Design review of an antibody Fv against a Spiroplasma PTS EIIB protein

This site on the PTS EIIB type-3 domain-containing protein from Spiroplasma poses a mixed chemical problem. A tyrosine ring, an acidic glutamate and a basic lysine share one short helical stretch, with polar loops nearby, so an antibody must accommodate an aromatic surface and opposite charges at close quarters. All structures and binding effects here are computed, and none has been tested experimentally.

Target sequence: MKKICLVCSAGISTKTIVEKINNVLVQDNKEWKFEAVTVNNLNINDYDIVLLTPQVEYLKNKIIGMLPENKDIKVEVLPSNLYVKNDANSIIDFTANI

Starting Fv, numbered sequentially along each chain: VH: EVQLVESGGGLIQPGGSLRLSCAASGLTISDNFMSWVRQAPGKGLEWVSVIMRSGIAEYADSVKGRFTISRDNSKNTLYLQMNSLRAEDTAVYYCARLGEGLDSWGQGTLVTVSS VL: DIQMTQSPSSLSASVGDRVTITCQASQDIQINLNWYQQKPGKAPKLLIYDATKLQTGVPSRFSGSGSGTDFTFTISSLQPEDIATYYCQQDLVIPFTFGQGTRLEIK

Computed backbone of the complex, before any changes:
């Protein structure tokens, strides 16, 4: 089971898009799970992929600096056009190409 | 050397509009997180807005719906459109780069909102 | 919003003194705390980022420490040119918030 977090700012709800994504993943029998995480509650060791929403892009370098040396954790910013589109399949496709 | 130069400040009546400009040299506006910070006379610093490299913007609650941060990449210039101005918007407005902290600042431009 | 509270609001010290300013965040901000110096009539200047890291060109008499909610800024030996107002600021969570400032004067 690959675990992916979608990191957002406090006060922004990404739970709805994460529910849509996970519903698609289950229907497609893909062994992935997305979780919505606020930046102040992020524990990066829990995930294989950390996706930052554009609103928290400014934290990317700090998060990369906290990565454990013995794990291959990917940190990427979700492109703003995909964030605005708010489409589960587009986000899954982006994530698959990391 | 990074230089940020604000302009467009002045005296305006409440309810009025004003656009501030920040011309940059030594950095590319679109490659950076750019911010506006203000300081009322004799008061502390207040963060106003940031524009991400993607173009996504965020605002302090006190200015949401009234202020718009934007940029013109061909002119390497950051803007702050201020509408529905109030007396409490009176401040020196700084543009700054958000790097490791706000690591480059302009010298500021004064906005006075008064009848 | 995360509130930042500085102490003291003002202080006077002699050249050569060790000066300490504290900053408390209302929520855990990890190490995401910056310190700025502002001299009268000038823009602020970043001195310290990520709680402890000295910005390029900043004299080594300036230092920062702390994590979580409690942070300290220190000038090891006060110089005449250090007269300024000092601000802490968190940059973990938007809106980025500043402390109210600490005005430092020479006795």
């Amino acid at each position: 089971m690959k675990k992916i977090c979608l990191v957002c700012s406090a006060g922004i709800s990404t739970k709805t898009i994460v529910e849509k994504i996970n519903n698609v993943l289950v229907q497609d029998n893909k062994e992935w799970k997305f979780e919505a995480v606020t930046v102040n509650n992020l524990n990066i060791n829990d995930y294989d992929i950390v996706l930052l929403t554009p609103q928290v892009e400014y934290l990317k370098n700090k998060i990369i600096g906290m990565l454990p040396e013995n794990k291959d954790i990917k940190v990427e910013v979700l492109p703003s056009n995909l964030y605005v589109k708010n489409d589960a399949n587009s986000i899954i496709d982006f994530t698959a190409n990391i | 050397e990074v230089q940020l130069v604000e302009s467009g400040g002045g005296l305006i009546q409440p309810g009025g509009s004003l656009r501030l400009s920040c011309a940059a040299s030594g950095l590319t506006i679109s490659d950076n997180f750019m911010s506006w910070v203000r300081q009322a006379p004799g008061k502390g610093l207040e963060w106003v807005s940031v524009i991400m490299r993607s173009g996504i913007a965020e605002y302090a609650d006190s200015v949401k719906g009234r202020f718009t941060i934007s940029r013109d990449n061909s002119k390497n210039t950051l803007y702050l459109q201020m509408n529905s101005l109030r007396a409490e918007d009176t401040a020196v407005y700084y543009c700054a780069r958000l790097g490791e902290g706000l690591d480059s600042w302009g010298q500021g431009t004064l906005v006075t909102v008064s009848s | 919003d995360i509130q930042m509270t500085q102490s003291p609001s003002s202080l006077s010290a002699s050249v050569g003194d060790r000066v300490t300013i504290t900053c408390q965040a209302s929520q855990d901000i990890q190490i995401n705390l910056n310190w700025y110096q502002q001299k009268p009539g000038k823009a602020p200047k970043l001195l310290i980022y990520d709680a402890t890291k000295l910005q390029t060109g900043v004299p080594s008499r300036f230092s920062g420490s702390g994590s979580g909610t409690d942070f300290t800024f220190t000038i090891s030996s006060l110089q005449p040119e250090d007269i300024a107002t000092y601000y802490c600021q968190q940059d973990l969570v938007i809106p980025f918030t500043f402390g109210q400032g600490t005005r430092l004067e020479i006795k």

At the start, heavy-chain Phe33, Met52 and Leu98 and light-chain Ile94 and Phe96 surround target Tyr58. Light-chain Asp50 and Asp91 form salt bridges with target Lys62, and heavy-chain Arg53 forms one with target Glu57. Each round mutates the best design so far, called the template, and is judged against it.

In round 1, heavy-chain Ser54Asp + light-chain Val93Trp sharply reduces predicted binding. Both original residues only graze the target, and neither replacement can be placed reliably. Aspartate may repel target Glu57, or tryptophan may crowd target Val39 and Asn40, but the two effects cannot be separated.

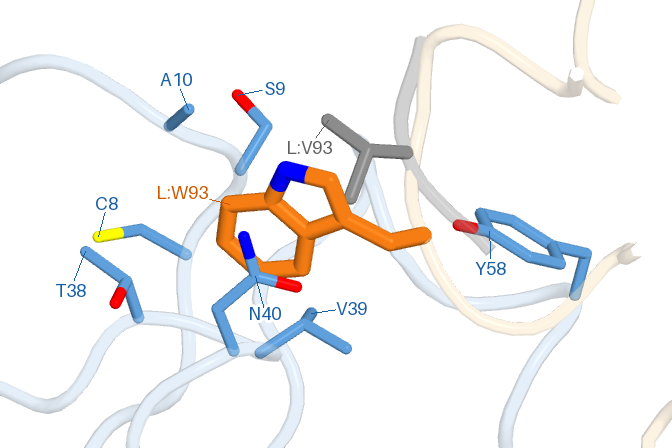
Light-chain Val93Trp, with the old side chain gray, the new one orange, and target residues including Val39, Asn40 and Tyr58 blue. These views use one predicted model apiece and draw its polar contacts as dashes; some don't hold up in repeat predictions, and the text doesn't count them.

Round 2 sets heavy-chain Phe33His against the template, and predicted binding is stronger. Histidine rests against target Glu57 and Tyr58 as phenylalanine does, and a smaller, polar ring plausibly suits the neighboring carboxylate better. Heavy-chain Ser54 also gains a hydrogen bond to target Glu57, although some packing on target Gln55 and Leu59 is lost. The mutation joins the template.

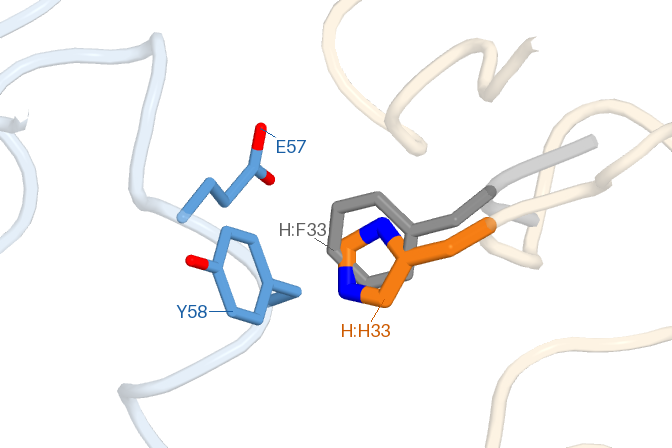
Heavy-chain Phe33His beside target Glu57 and Tyr58.

Following light-chain Leu92Thr in round 3, the Fv is predicted to bind far more weakly. Leucine lies against target Asn40 and makes a backbone hydrogen bond to target Tyr58, whereas the mutant has no dependable bound arrangement. Threonine may be too short or too polar to supply that packing.

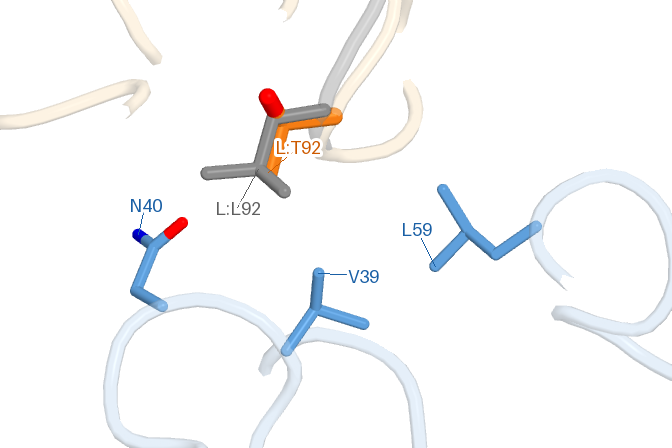
Light-chain Leu92Thr with target Val39, Asn40 and Leu59.

If heavy-chain Leu98Ser + light-chain Asp91Ser goes ahead, as in round 4, the template is expected to remain much the better binder. The heavy-chain serine loses leucine's contact with target Tyr58, while the light-chain serine reduces a salt bridge with target Lys62 to a hydrogen bond. Lost nonpolar cover, lost charge pairing or both could be responsible.

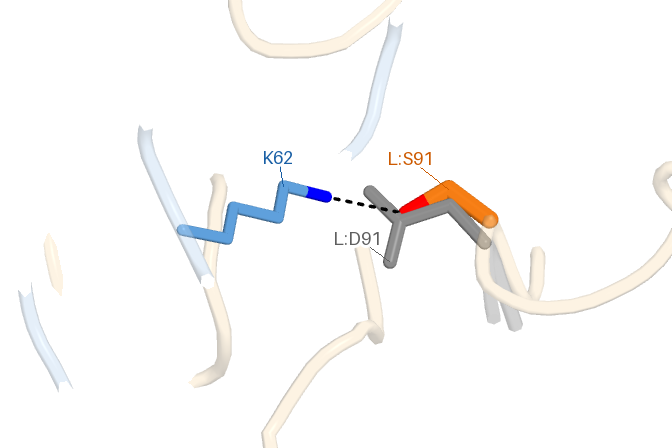
Light-chain Asp91Ser beside target Lys62.

In round 5, heavy-chain Arg53Ile + Ser54Leu greatly lowers computed binding. In the template, the arginine only brushes target Glu57, while the serine hydrogen-bonds to it through both backbone and side chain. The pair puts two nonpolar groups beside an acid, but the mutant's placement is too uncertain to establish a cause.

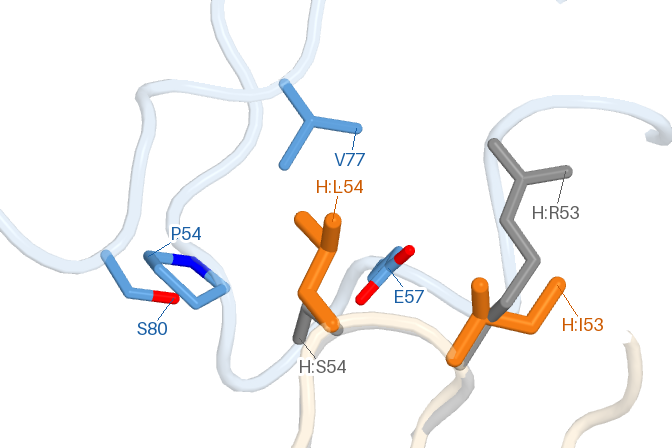
Heavy-chain Arg53Ile + Ser54Leu laid onto the earlier design's pose, with target Pro54, Glu57, Val77 and Ser80.

Round 6 compares light-chain Phe96Tyr with the template, and modeled binding is far weaker. Phenylalanine packs against target Tyr58, and with tyrosine no convincing complex emerges. Since only a hydroxyl is added, the likely cost is crowding or burial of a polar group without a partner.

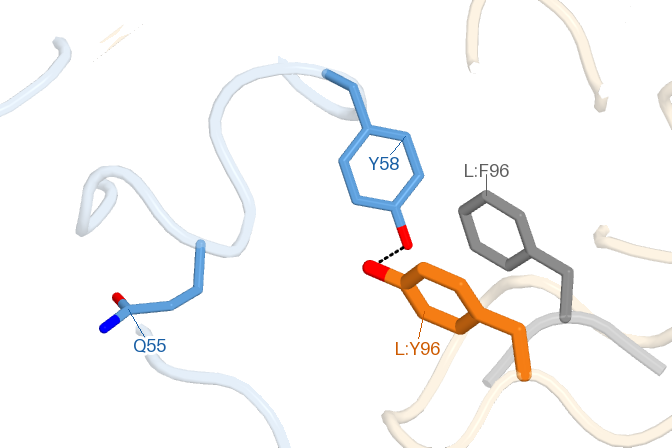
Light-chain Phe96Tyr near target Gln55 and Tyr58.

After heavy-chain Ile56Tyr + Glu100Asn in round 7, the Fv is predicted to bind more strongly. Tyrosine keeps isoleucine's contacts with target Pro54 and Gln55, though not Ser80, and its flat ring may fit the proline better. Glutamate only skims target Asn61 and Lys62, and asparagine makes no consistent contact. Neither mutation can be credited alone, and both enter the template.

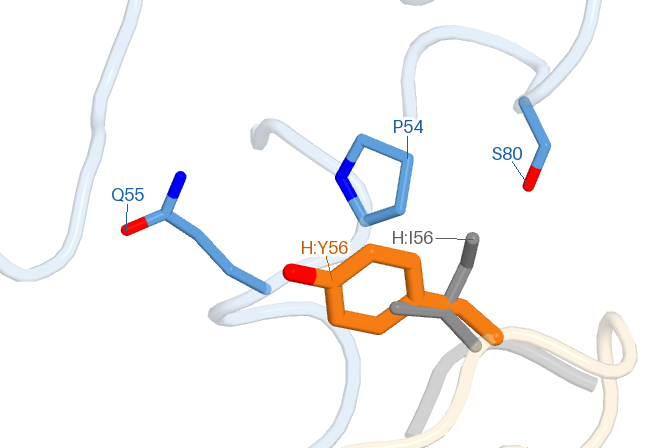
Heavy-chain Ile56Tyr with target Pro54, Gln55 and Ser80.

If heavy-chain Ser54Leu is made alone, as in round 8, it roughly matches the template in predicted binding. The side-chain hydrogen bond to target Glu57 disappears, but the backbone bond stays, leucine packs against target Glu57 and Val77, and heavy-chain Arg53 regains its salt bridge. These changes appear to balance, and the template keeps serine.

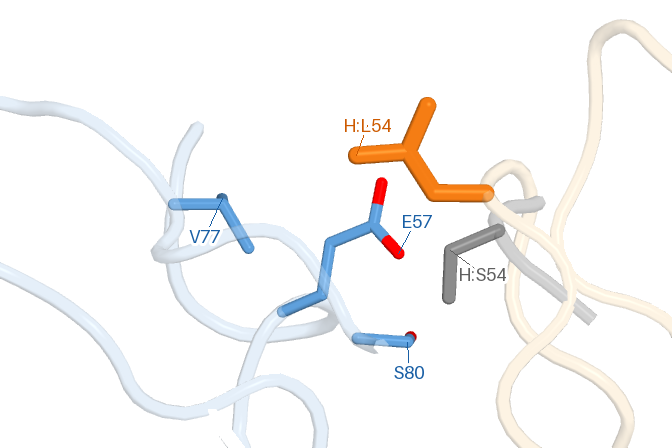
Heavy-chain Ser54Leu with target Glu57, Val77 and Ser80.

In round 9, heavy-chain Met52Val leaves predicted binding about the same. The shorter valine still touches target Glu57 but no longer reaches Tyr58, while heavy-chain Ser54 gains a hydrogen bond to target Ser80. This particular contact with the ring seems dispensable or readily offset. Methionine stays.

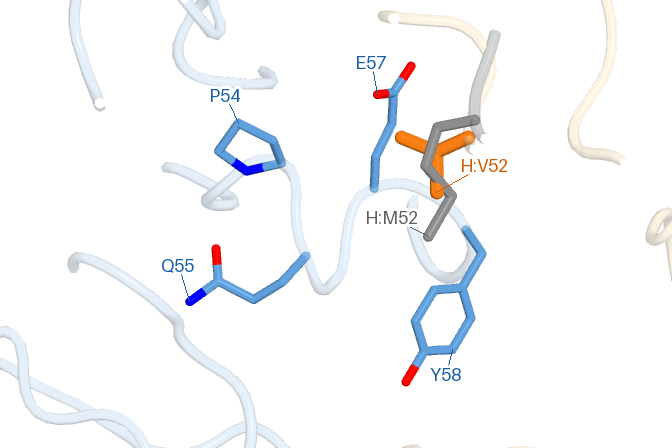
Heavy-chain Met52Val among target Pro54, Gln55, Glu57 and Tyr58.

Round 10 sets light-chain Ile94Arg against the template, and computed binding is much weaker. Isoleucine's packing on target Tyr58 gives way to hydrogen bonds with that residue and the backbone of target Gln55, plus packing on the glutamine. These apparently do not repay the loss of nonpolar contact and the cost of drawing a charge out of water.

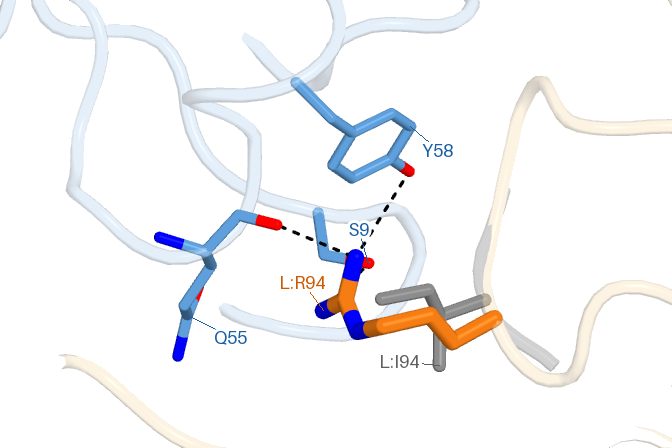
Light-chain Ile94Arg with target Ser9, Gln55 and Tyr58.

Following heavy-chain Met52Phe + light-chain Asp50Gln in round 11, the Fv is expected to bind far more weakly. Neutral glutamine gives up aspartate's salt bridge and scarcely reaches target Lys62. Phenylalanine adds contact with target Gln55, but heavy-chain Leu98 comes away from target Tyr58. The missing charge is a plausible cause, as is disruption by the bulkier ring.

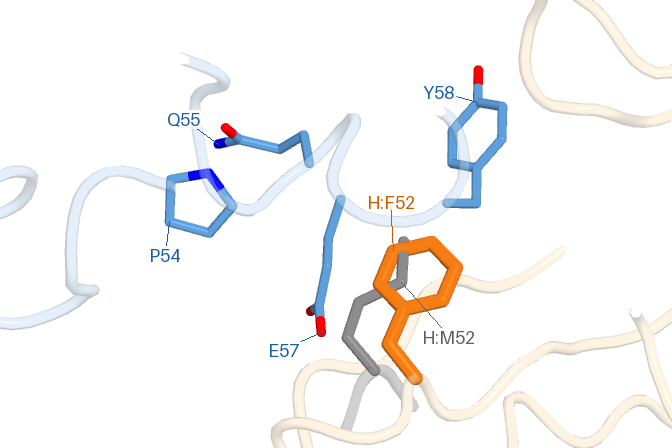
Heavy-chain Met52Phe among target Pro54, Gln55, Glu57 and Tyr58.

If light-chain Asn32Leu + Phe96Met goes ahead, as in round 12, the template is predicted to be outperformed. Leucine loses asparagine's hydrogen bond to target Lys62 but keeps the packing, perhaps suiting the lysine's hydrocarbon stem. Flexible methionine takes over phenylalanine's contact with target Tyr58. New backbone hydrogen bonds link light-chain Asp91 to target Tyr58 and light-chain Ile94 to target Ser9, suggesting a better-seated loop. The mutations are carried forward together, their separate contributions unknown.

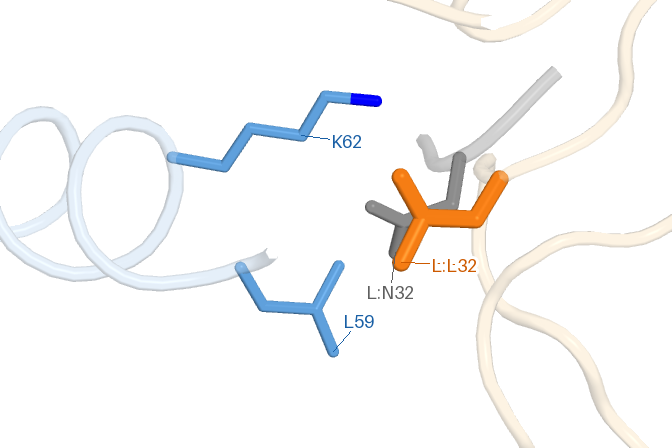
Light-chain Asn32Leu beside target Leu59 and Lys62.

In round 13, light-chain Gln30Ile + Leu92Ile does not appreciably alter modeled binding. Light-chain position 30 stays at the fringe of target Val39 and Asn40, while position 92 still packs against both but loses its backbone bond to target Tyr58. A new backbone bond from light-chain Asp28 to target Asn40 brings no net benefit, and the pair is set aside.

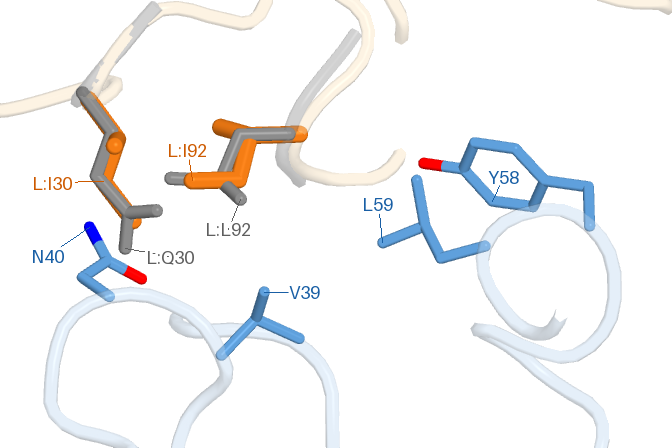
Light-chain Gln30Ile + Leu92Ile with target Val39, Asn40, Tyr58 and Leu59.

Round 14 compares light-chain Leu92Ile alone with the template, and predicted binding is about equivalent. Again the packing on target Val39 and Asn40 survives without the backbone bond. Isoleucine branches as threonine does, so the loss in round 3 more likely reflects size or polarity than branching. Leucine stays.

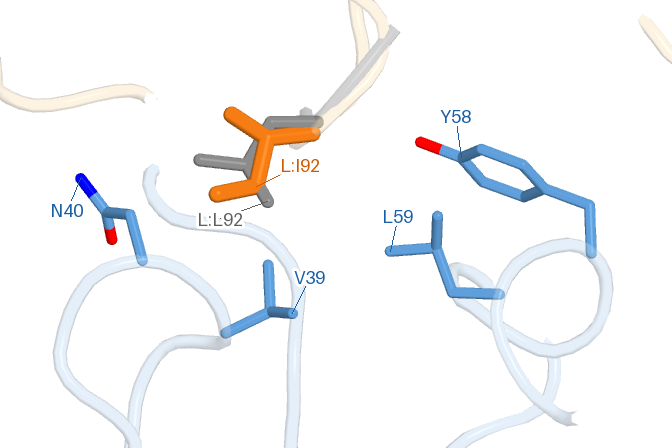
Light-chain Leu92Ile with target Val39, Asn40, Tyr58 and Leu59.

After light-chain Ile94Asn in round 15, the Fv is predicted to bind more weakly. Asparagine keeps the backbone bond to target Ser9 and adds a hydrogen bond to the backbone of target Gln55, but no longer packs against Tyr58. Light-chain Asp50 also loses packing on target Lys62. As with arginine, polar contacts seem a poor exchange for covering the ring.

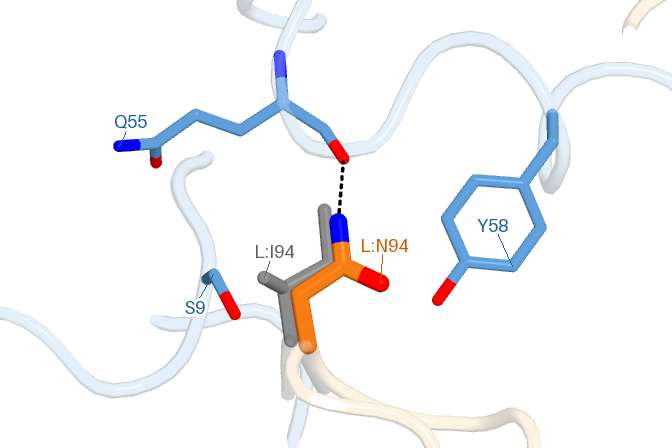
Light-chain Ile94Asn with target Ser9, Gln55 and Tyr58.

If heavy-chain Arg53Ile + light-chain Val93Gly goes ahead, as in round 16, the template is about matched in computed binding. Isoleucine, like arginine, hardly engages target Glu57, and glycine trades valine's glancing contacts for a backbone bond to target Tyr58. Neither is kept. Both mutations from round 5 are thus tolerated apart on later templates, so that loss may reflect their combination or the earlier background.

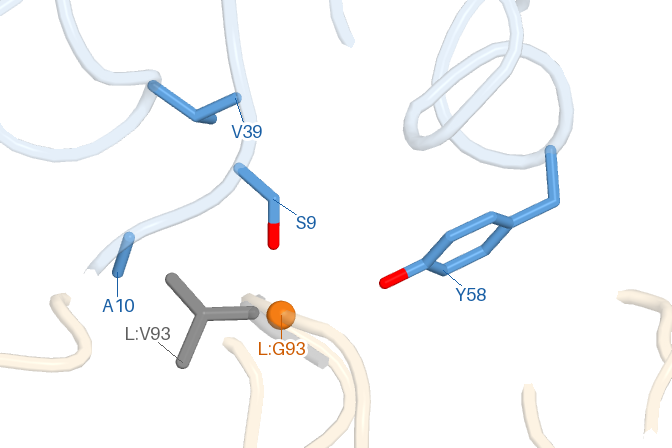
Light-chain Val93Gly with target Ser9, Ala10, Val39 and Tyr58.

In round 17, heavy-chain Asn100Tyr + light-chain Ile94Asn reduces predicted binding. Tyrosine turns a marginal contact into packing on target Asn61 and Lys62, with a backbone bond to the lysine. The light-chain asparagine hydrogen-bonds to target Gln55 and Tyr58 but again forfeits the ring packing. Given round 15, it probably accounts for the loss, leaving the tyrosine's own value unresolved.

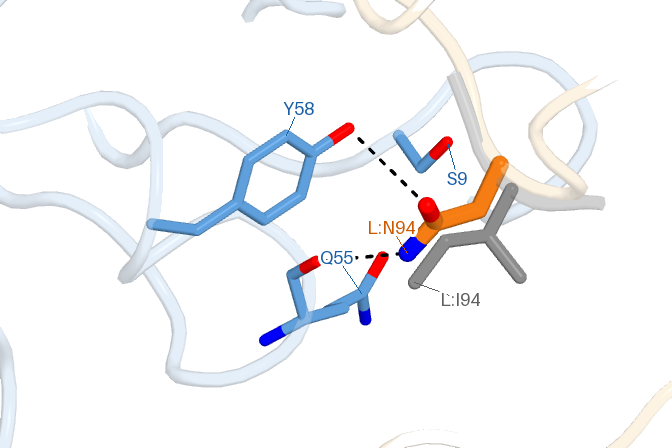
Light-chain Ile94Asn beside target Ser9, Gln55 and Tyr58.

The best design overall is the template from round 12, carrying heavy-chain Phe33His + Ile56Tyr + Glu100Asn and light-chain Asn32Leu + Phe96Met. It is predicted to bind far better than the starting Fv, with moderate confidence in the modeled interface.

Final sequence: VH: EVQLVESGGGLIQPGGSLRLSCAASGLTISDNHMSWVRQAPGKGLEWVSVIMRSGYAEYADSVKGRFTISRDNSKNTLYLQMNSLRAEDTAVYYCARLGNGLDSWGQGTLVTVSS VL: DIQMTQSPSSLSASVGDRVTITCQASQDIQILLNWYQQKPGKAPKLLIYDATKLQTGVPSRFSGSGSGTDFTFTISSLQPEDIATYYCQQDLVIPMTFGQGTRLEIK

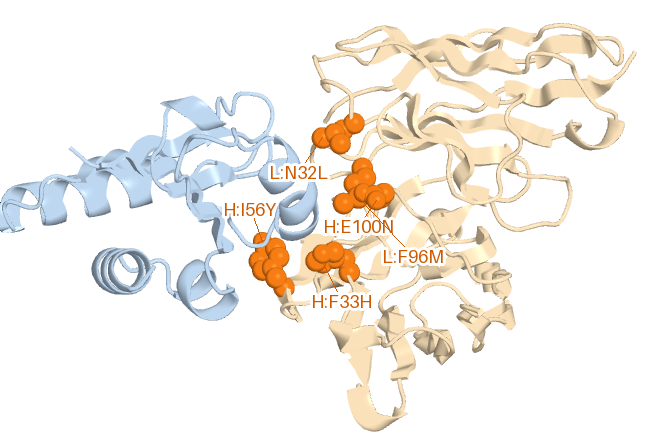
The whole final complex, with the target pale blue, the binder pale orange and side chains that differ from the start as orange spheres.

The predictions chiefly favor nonpolar packing around target Tyr58. Light-chain position 94 does best with isoleucine, and position 96 accepts phenylalanine or methionine. Heavy-chain Leu98 is worth retaining, although it is only replaced as part of a pair. Where target Tyr58 meets Glu57, histidine is favored at heavy-chain position 33, while position 52 accepts methionine or valine. Light-chain position 92 calls for leucine or isoleucine against target Val39 and Asn40.

On the less direct evidence of paired mutations, the predictions also favor keeping light-chain Asp50 and Asp91 acidic near target Lys62, with light-chain Leu32 alongside, and placing heavy-chain Tyr56 over target Pro54 and Gln55. In the final model that ring reaches target Ser80 and Tyr83 as well.

The changes to avoid are polar or charged side chains at light-chain positions 92 and 94, a ring hydroxyl at light-chain position 96 and, more tentatively, an acid at heavy-chain position 54, great bulk at light-chain position 93, or nonpolar residues at heavy-chain positions 53 and 54 together. In these models, extra hydrogen bonds do not make up for losing the light chain's nonpolar contact with target Tyr58.